Researcher: The target is a bacterial type II toxin-antitoxin system RelE/ParE family toxin: MSGEQARYFPAAGLELEEAFEWYLERSLKAAEEFLLEIDRALAVIAAAPRIWPQFEAGTRRFVLRQFPYSIIFREADSAIEVVAVAHHKRRPRYWYHRLKS

The starting nanobody, numbered sequentially, is: QVQLQESGGGLVQAGGSLRLSCAASGFTSSLAFIGWYRQAPGKEREFVAAIIGDFITVYADSVKGRFTISRDNAKNTVYLQMNSLKPEDTAVYYCAADSSFSLVNPDYWGQGTQVTVSS

This is the structural model for those sequences.
């Protein structure tokens, strides 16, 4: 099983870890469900990355069902790159600088 | 079938160090997490530390700053480096794993390794 693993921008990995720790401090069950929903979302994205609406700056967005987060991602050759794990209250485009070439 | 084998337990003086290893086999996909739990005589089993994927680490408050969890994917092994050991760290240490992120009730357990910290 390979070739479709998500790769995280460093800042996106930190966002995921910070969100997980925030839930863990409050509810172990919520922390577990958060990771499970992220993992399931990435699997759905990897199965059909182009069906998700284009969002901004060449990215697409997956909105979680039970948590106020979205996965901002783009397709790289053979992989999904996670640009952000964005809390819905963050300012729009706060992650935009991560995409500079 | 998933198999977990712990090693590295033993007797150590307070203030000393031990490194526990958990060799994992029989997995057909990436693990959601591998973690360490411990149970002292007469107490309930408690969470110690976990590594989720390759980069998320979680520690119980009682071990933060003293224990470090790490993973060597080439060897399919998770390590628990235990420094500054205290008598209250004495317990049977279990490696556990789960595919659904159940930190409280992981599905797969090792047989345990004894850690004894003398004063």

Modeller: All structures and outcomes here are predicted rather than measured, so real binding may differ.

Researcher: What does p.Gly53Gln do in the binder's CDR2?

Modeller: The modelled interaction gets much stronger, making this the baseline. Glycine has no steady contact, and glutamine only grazes target Tyr8 and Asp39. The gain may come from a shifted pose, which brings binder framework residue Phe47 against target Leu24 and Leu28.

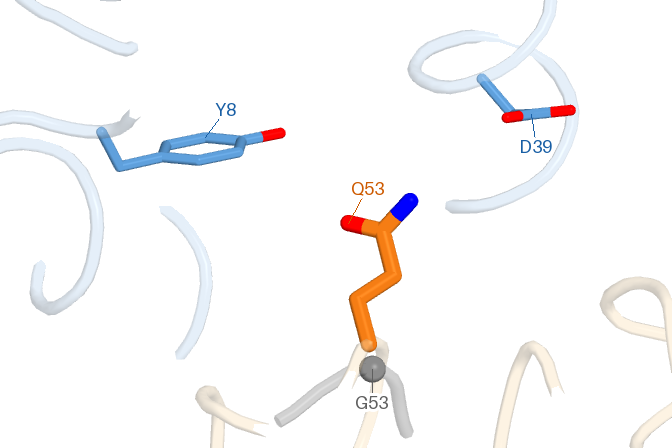
Binder p.Gly53Gln, with the old side chain gray, the new one orange, and target Tyr8 and Asp39 blue. These views use one predicted model apiece and draw its polar contacts as dashes; only those that persist from model to model count as bonds in the text.

Researcher: And adding p.Gln53Phe with p.Val58His, both in CDR2?

Modeller: This design ranks better and becomes the baseline. Phenylalanine packs against target Leu16, Leu35, Ile38 and Asp39, plausibly suiting that largely hydrophobic patch. Binder position 58 trades target Glu17, Phe20 and Glu21 for Leu24.

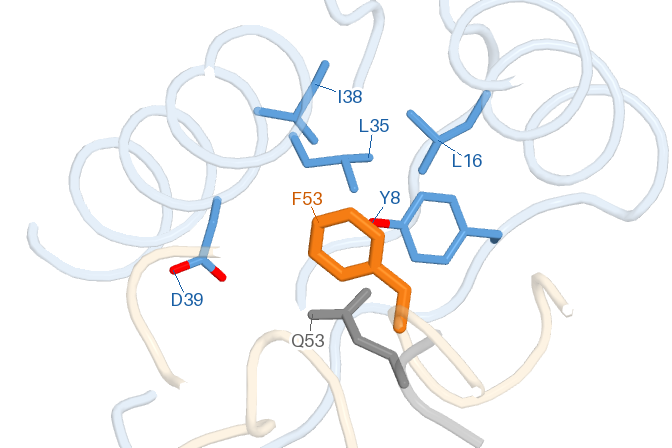
Binder p.Gln53Phe beside target Leu16, Leu35, Ile38 and Asp39.

Researcher: How about p.Phe53Asn, p.His58Val and, in CDR3, p.Ser100Arg?

Modeller: It ranks worse. Small, polar asparagine loses the ring's packing, a likely cost, although valine regains its earlier contacts. Arginine, like serine, only brushes target Leu36.

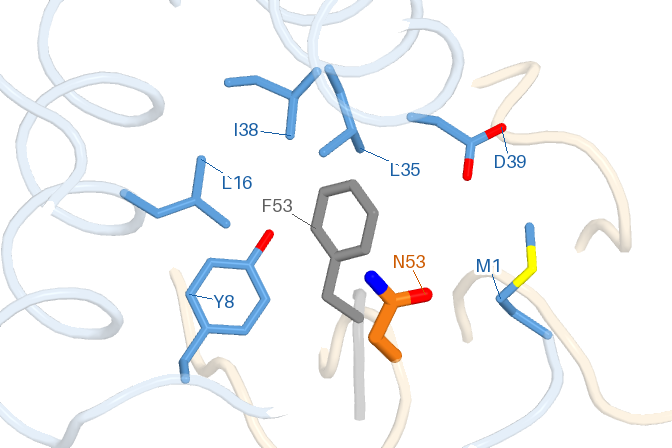
Binder p.Phe53Asn with target Leu16, Leu35, Ile38 and Asp39.

Researcher: What about p.Thr28Ile and p.Ser29Asp in CDR1, with p.Phe55Trp in CDR2?

Modeller: The modelled interaction gets much weaker, with no reliable pose. In the baseline, those CDR1 residues make little contact, while binder Phe55 rests on target Tyr8 and Gly13. Tryptophan may be too bulky, but its effect isn't isolated.

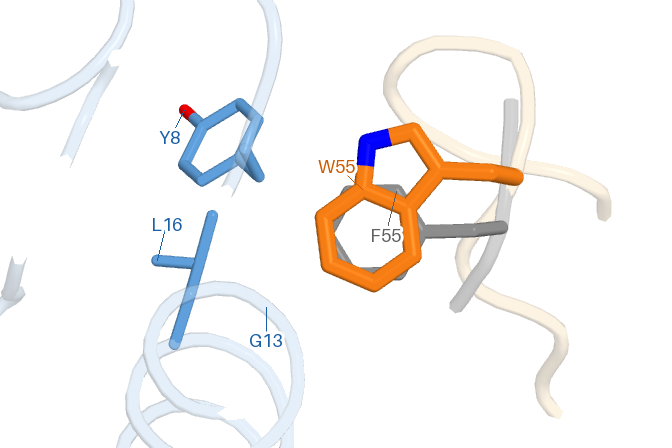
Binder p.Phe55Trp near target Tyr8, Gly13 and Leu16.

Researcher: And CDR2's p.Thr57Ile and p.His58Thr, with p.Ser100Arg?

Modeller: That ranks far worse. Isoleucine and arginine touch the target only lightly, and the new threonine meets target Phe20 and Leu24. The pose shifts and binder Phe53 loses target Ile38 and Asp39, which may explain the drop.

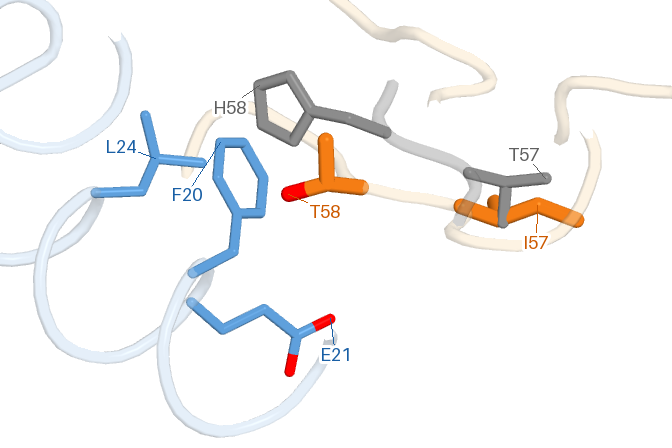
Binder p.His58Thr and p.Thr57Ile with target Phe20, Glu21 and Leu24.

Researcher: What happens with p.Ile52Ser, p.Phe53Met and p.Phe55Trp?

Modeller: The design ranks far worse and cannot be placed confidently. Three CDR2 packing residues change together, including binder Ile52, which normally lies against target Phe20 and Leu35. Serine would probably cover those greasy side chains poorly.

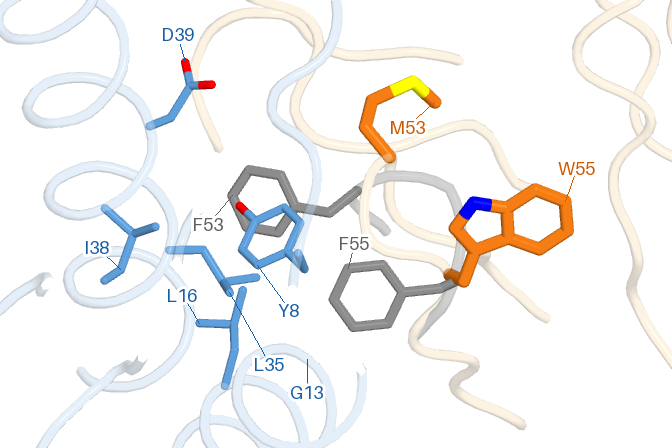
Binder p.Phe53Met and p.Phe55Trp, overlaid on the baseline pose, near target Tyr8, Leu16 and Leu35.

Researcher: And p.Phe53Ile with p.Leu103Lys in CDR3?

Modeller: The modelled interaction is much weaker, and the pose is uncertain. Binder Leu103 ordinarily packs against target Leu28 and Glu32, with a backbone hydrogen bond to the latter. Putting a charge beside that target leucine could hurt, as could removing the binder's ring at 53.

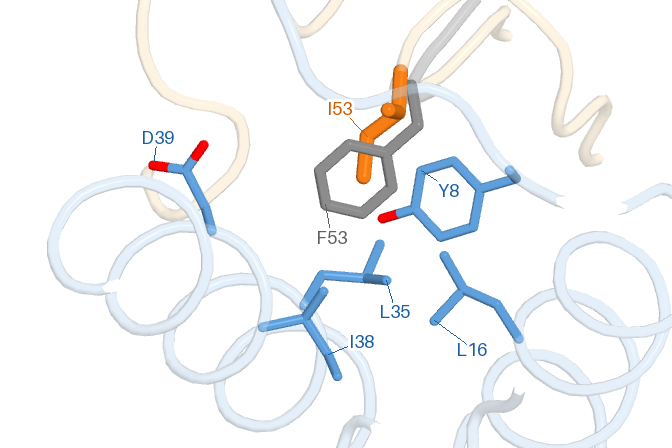
Binder p.Phe53Ile beside target Leu16, Leu35, Ile38 and Asp39.

Researcher: What does p.Phe101Leu do alone in CDR3?

Modeller: It ranks worse. Leucine keeps target Leu35 and Leu36 but loses Asp39, suggesting that the ring's longer reach helps in this pose.

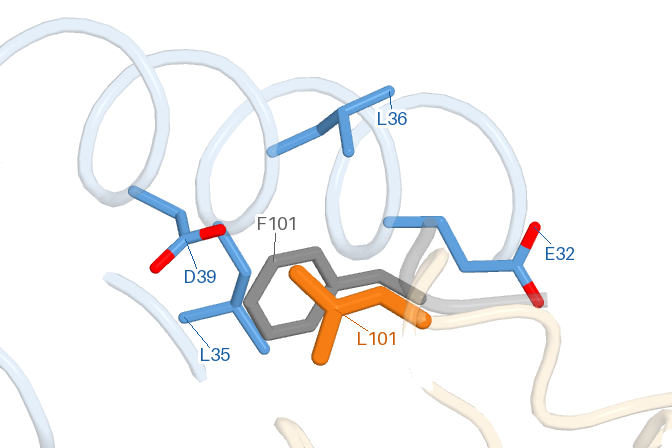
Binder p.Phe101Leu with target Glu32, Leu35, Leu36 and Asp39.

Researcher: How do p.Ser29Asp, p.His58Val and CDR3's p.Ser102Leu fare?

Modeller: Together they rank far worse. Aspartate loses a faint contact with target Gly3, valine meets target Phe20 instead of Leu24, and leucine, like serine, merely skims target Glu32. The pose shifts, separating binder Phe53 from target Asp39. No single cause stands out.

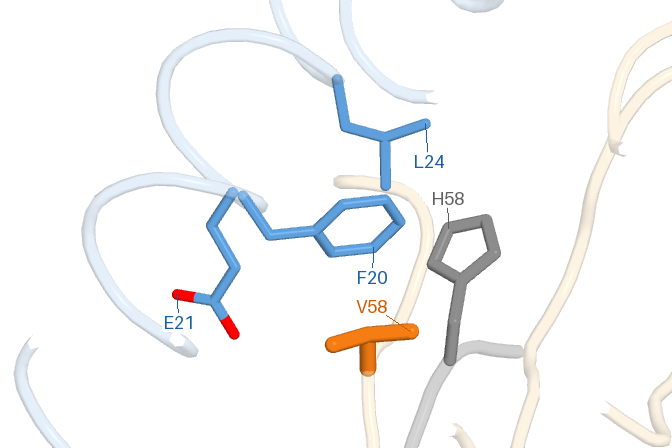
Binder p.His58Val near target Phe20, Glu21 and Leu24.

Researcher: And p.Ile56Lys alone in CDR2?

Modeller: The modelled interaction becomes much weaker, leaving no dependable pose. Isoleucine sits against target Leu16, Glu17 and Phe20. Despite the nearby glutamate, this spot appears to need nonpolar packing, and burying a charge is costly.

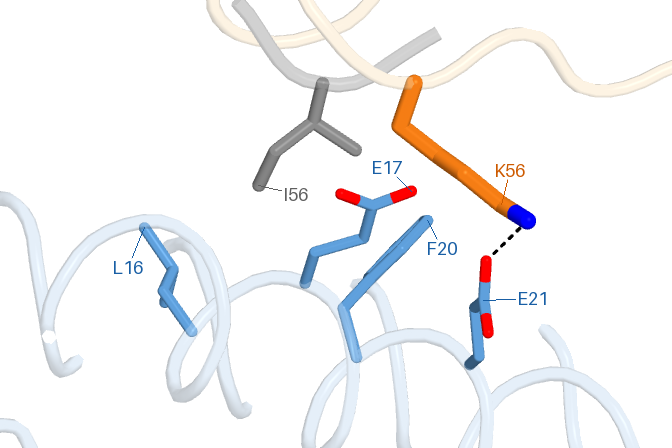
Binder p.Ile56Lys with target Leu16, Glu17, Phe20 and Glu21.

Researcher: What about p.His58Val by itself?

Modeller: This ranks worse. Its contact moves from target Leu24 to Phe20, so histidine's reach toward Leu24 seems useful in this baseline.

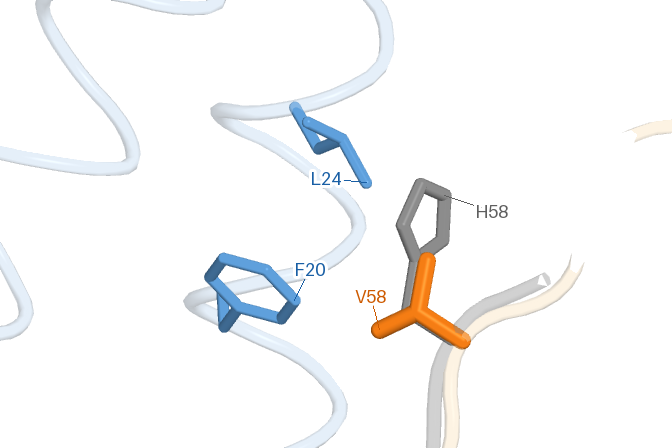
Binder p.His58Val beside target Phe20 and Leu24.

Researcher: And p.Ser29Phe with p.Phe53Leu?

Modeller: The pair ranks far worse. The new phenylalanine finds no steady partner, while leucine only grazes target Leu16, Leu35 and Asp39 and misses Ile38. Hydrophobicity alone is probably insufficient at binder position 53.

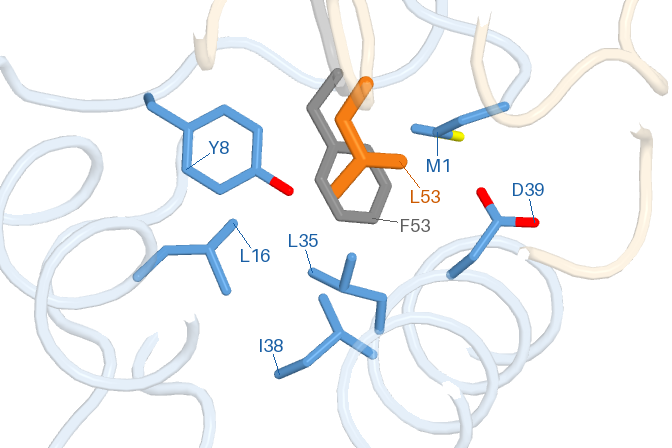
Binder p.Phe53Leu near target Leu16, Leu35, Ile38 and Asp39.

Researcher: What does p.Phe101Tyr do?

Modeller: The ranking is essentially unchanged, so the baseline stays. Tyrosine keeps target Leu35, Leu36 and Asp39 and adds Glu32. Its hydroxyl seems tolerated without clear benefit.

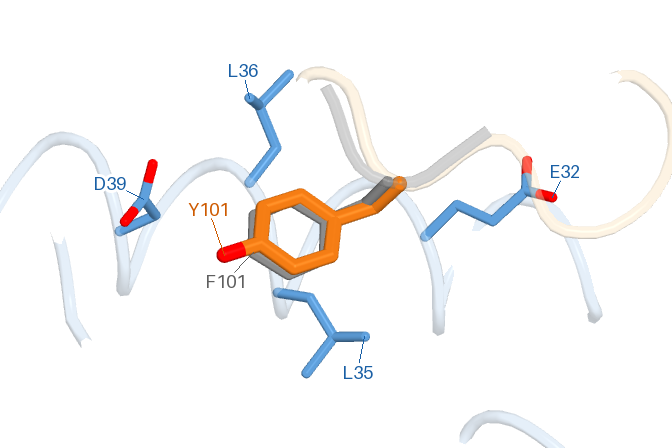
Binder p.Phe101Tyr with target Glu32, Leu35, Leu36 and Asp39.

Researcher: How about p.Thr57His, p.His58Val and p.Phe101Leu together?

Modeller: The modelled interaction gets stronger, giving a new baseline. Binder His57 forms a backbone hydrogen bond with target Glu17, which threonine only brushes. In a shifted pose, valine meets target Glu17, Phe20 and Glu21, leucine keeps target Leu35, Leu36 and Asp39, and binder Phe47 gains target Phe20, Leu24 and Leu28. Binder Phe53 gives up target Leu35 and Ile38. Two of these substitutions rank worse alone, so their value apparently depends on their neighbours and the pose.

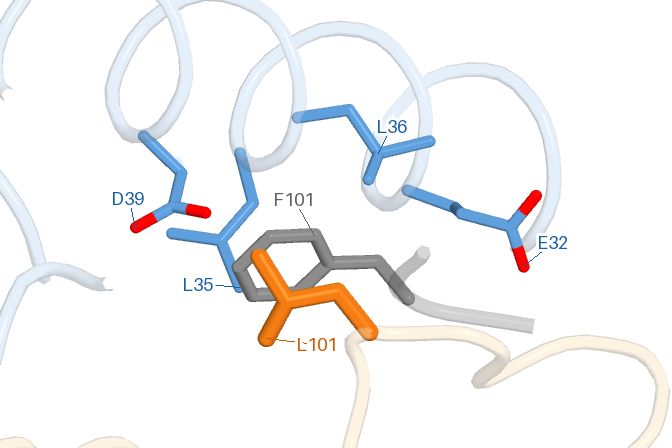
Binder p.Phe101Leu beside target Glu32, Leu35, Leu36 and Asp39.

Researcher: And p.Leu31Trp in CDR1, with p.Ile56His and p.Leu101Phe?

Modeller: That design ranks far worse, with no trustworthy placement. In the baseline, binder Leu31 has no steady contact, while Ile56 lies on target Gly13, Leu16 and Glu17. The more polar histidine may suit that spot poorly, though either of the other new rings could also interfere.

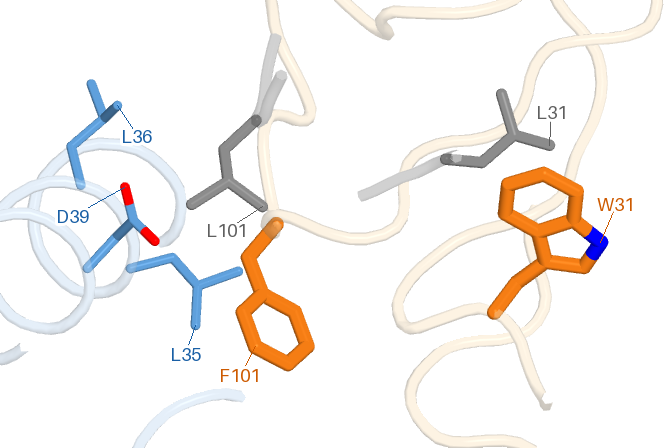
Binder p.Leu101Phe and p.Leu31Trp with target Leu35, Leu36 and Asp39.

Researcher: What about p.Phe55Val, p.Ile56Met and p.Leu103Val?

Modeller: This ranks better and becomes the baseline. Binder Val55 keeps target Tyr8. Methionine retains target Leu16 and Glu17 and exchanges Gly13 for Leu35, perhaps through its longer, flexible chain. Binder Val103 loses target Phe20 but keeps Leu28 and the backbone hydrogen bond to Glu32. Binder Ala32 also gains target Met1 and Glu4. The credit cannot be divided among the substitutions.

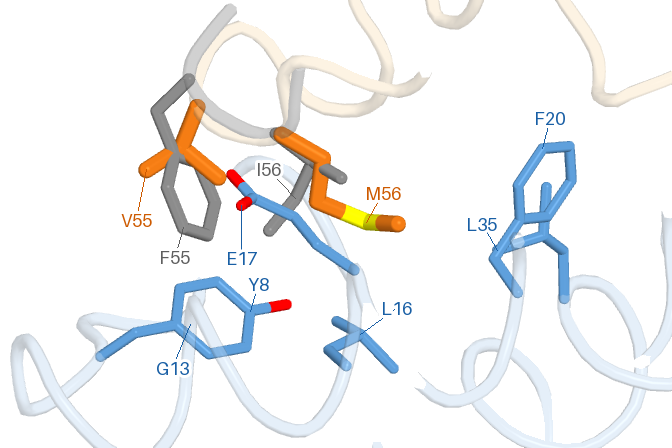
Binder p.Ile56Met and p.Phe55Val near target Tyr8, Leu16, Glu17 and Leu35.

Researcher: And p.Phe53Gly, p.His57Thr and CDR3's p.Val104Arg?

Modeller: The modelled interaction gets far weaker, and no pose is convincing. Glycine removes a ring that by now rests on target Gly3, Glu4 and Asp39, and threonine may forfeit the bond to target Glu17. Arginine replaces a compact valine lying against target Leu28, Lys29 and Glu32. Any of these could contribute.

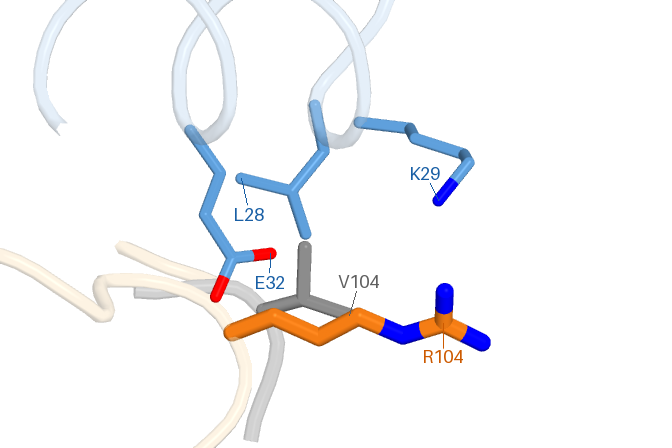
Binder p.Val104Arg with target Leu28, Lys29 and Glu32.

Researcher: Which design ranks best overall?

Modeller: The one carrying p.Gly53Phe, p.Phe55Val, p.Ile56Met, p.Thr57His, p.Phe101Leu and p.Leu103Val, which ranks far better than the start and has a confidently predicted interface: QVQLQESGGGLVQAGGSLRLSCAASGFTSSLAFIGWYRQAPGKEREFVAAIIFDVMHVYADSVKGRFTISRDNAKNTVYLQMNSLKPEDTAVYYCAADSSLSVVNPDYWGQGTQVTVSS

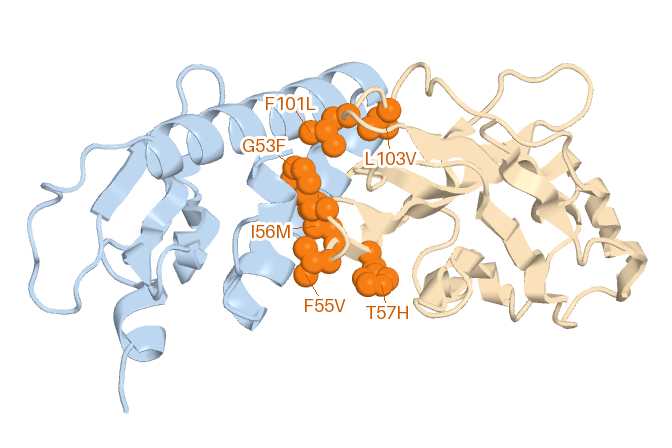
The final complex, with the target pale blue, the binder pale orange and side chains differing from the start as orange spheres.

Researcher: What does this target want from a binder?

Modeller: The predictions favor nonpolar cover for the target's helical Leu16, Phe20, Leu24, Leu28, Leu35 and Leu36, supplied by binder Phe47, Ile52, Met56, Val58, Leu101, Val103 and Val104. They favor phenylalanine at binder position 53 and a hydrophobic chain at 56, while valine suffices at 55 and 103 alongside Met56. Binder Val58 and Leu101 are favored together with His57, but not singly. Backbone hydrogen bonds to target Glu4, Glu17, Glu21, Glu25 and Glu32 accompany this packing, as does a salt bridge from binder Lys64 to target Glu21.

On the binder, the predictions disfavor lysine at 56. Less certainly, because these substitutions come in combinations, they also disfavor losing the ring at 53, serine at 52, tryptophan at 55, and positive charges at 103 or 104, even with acidic target residues nearby.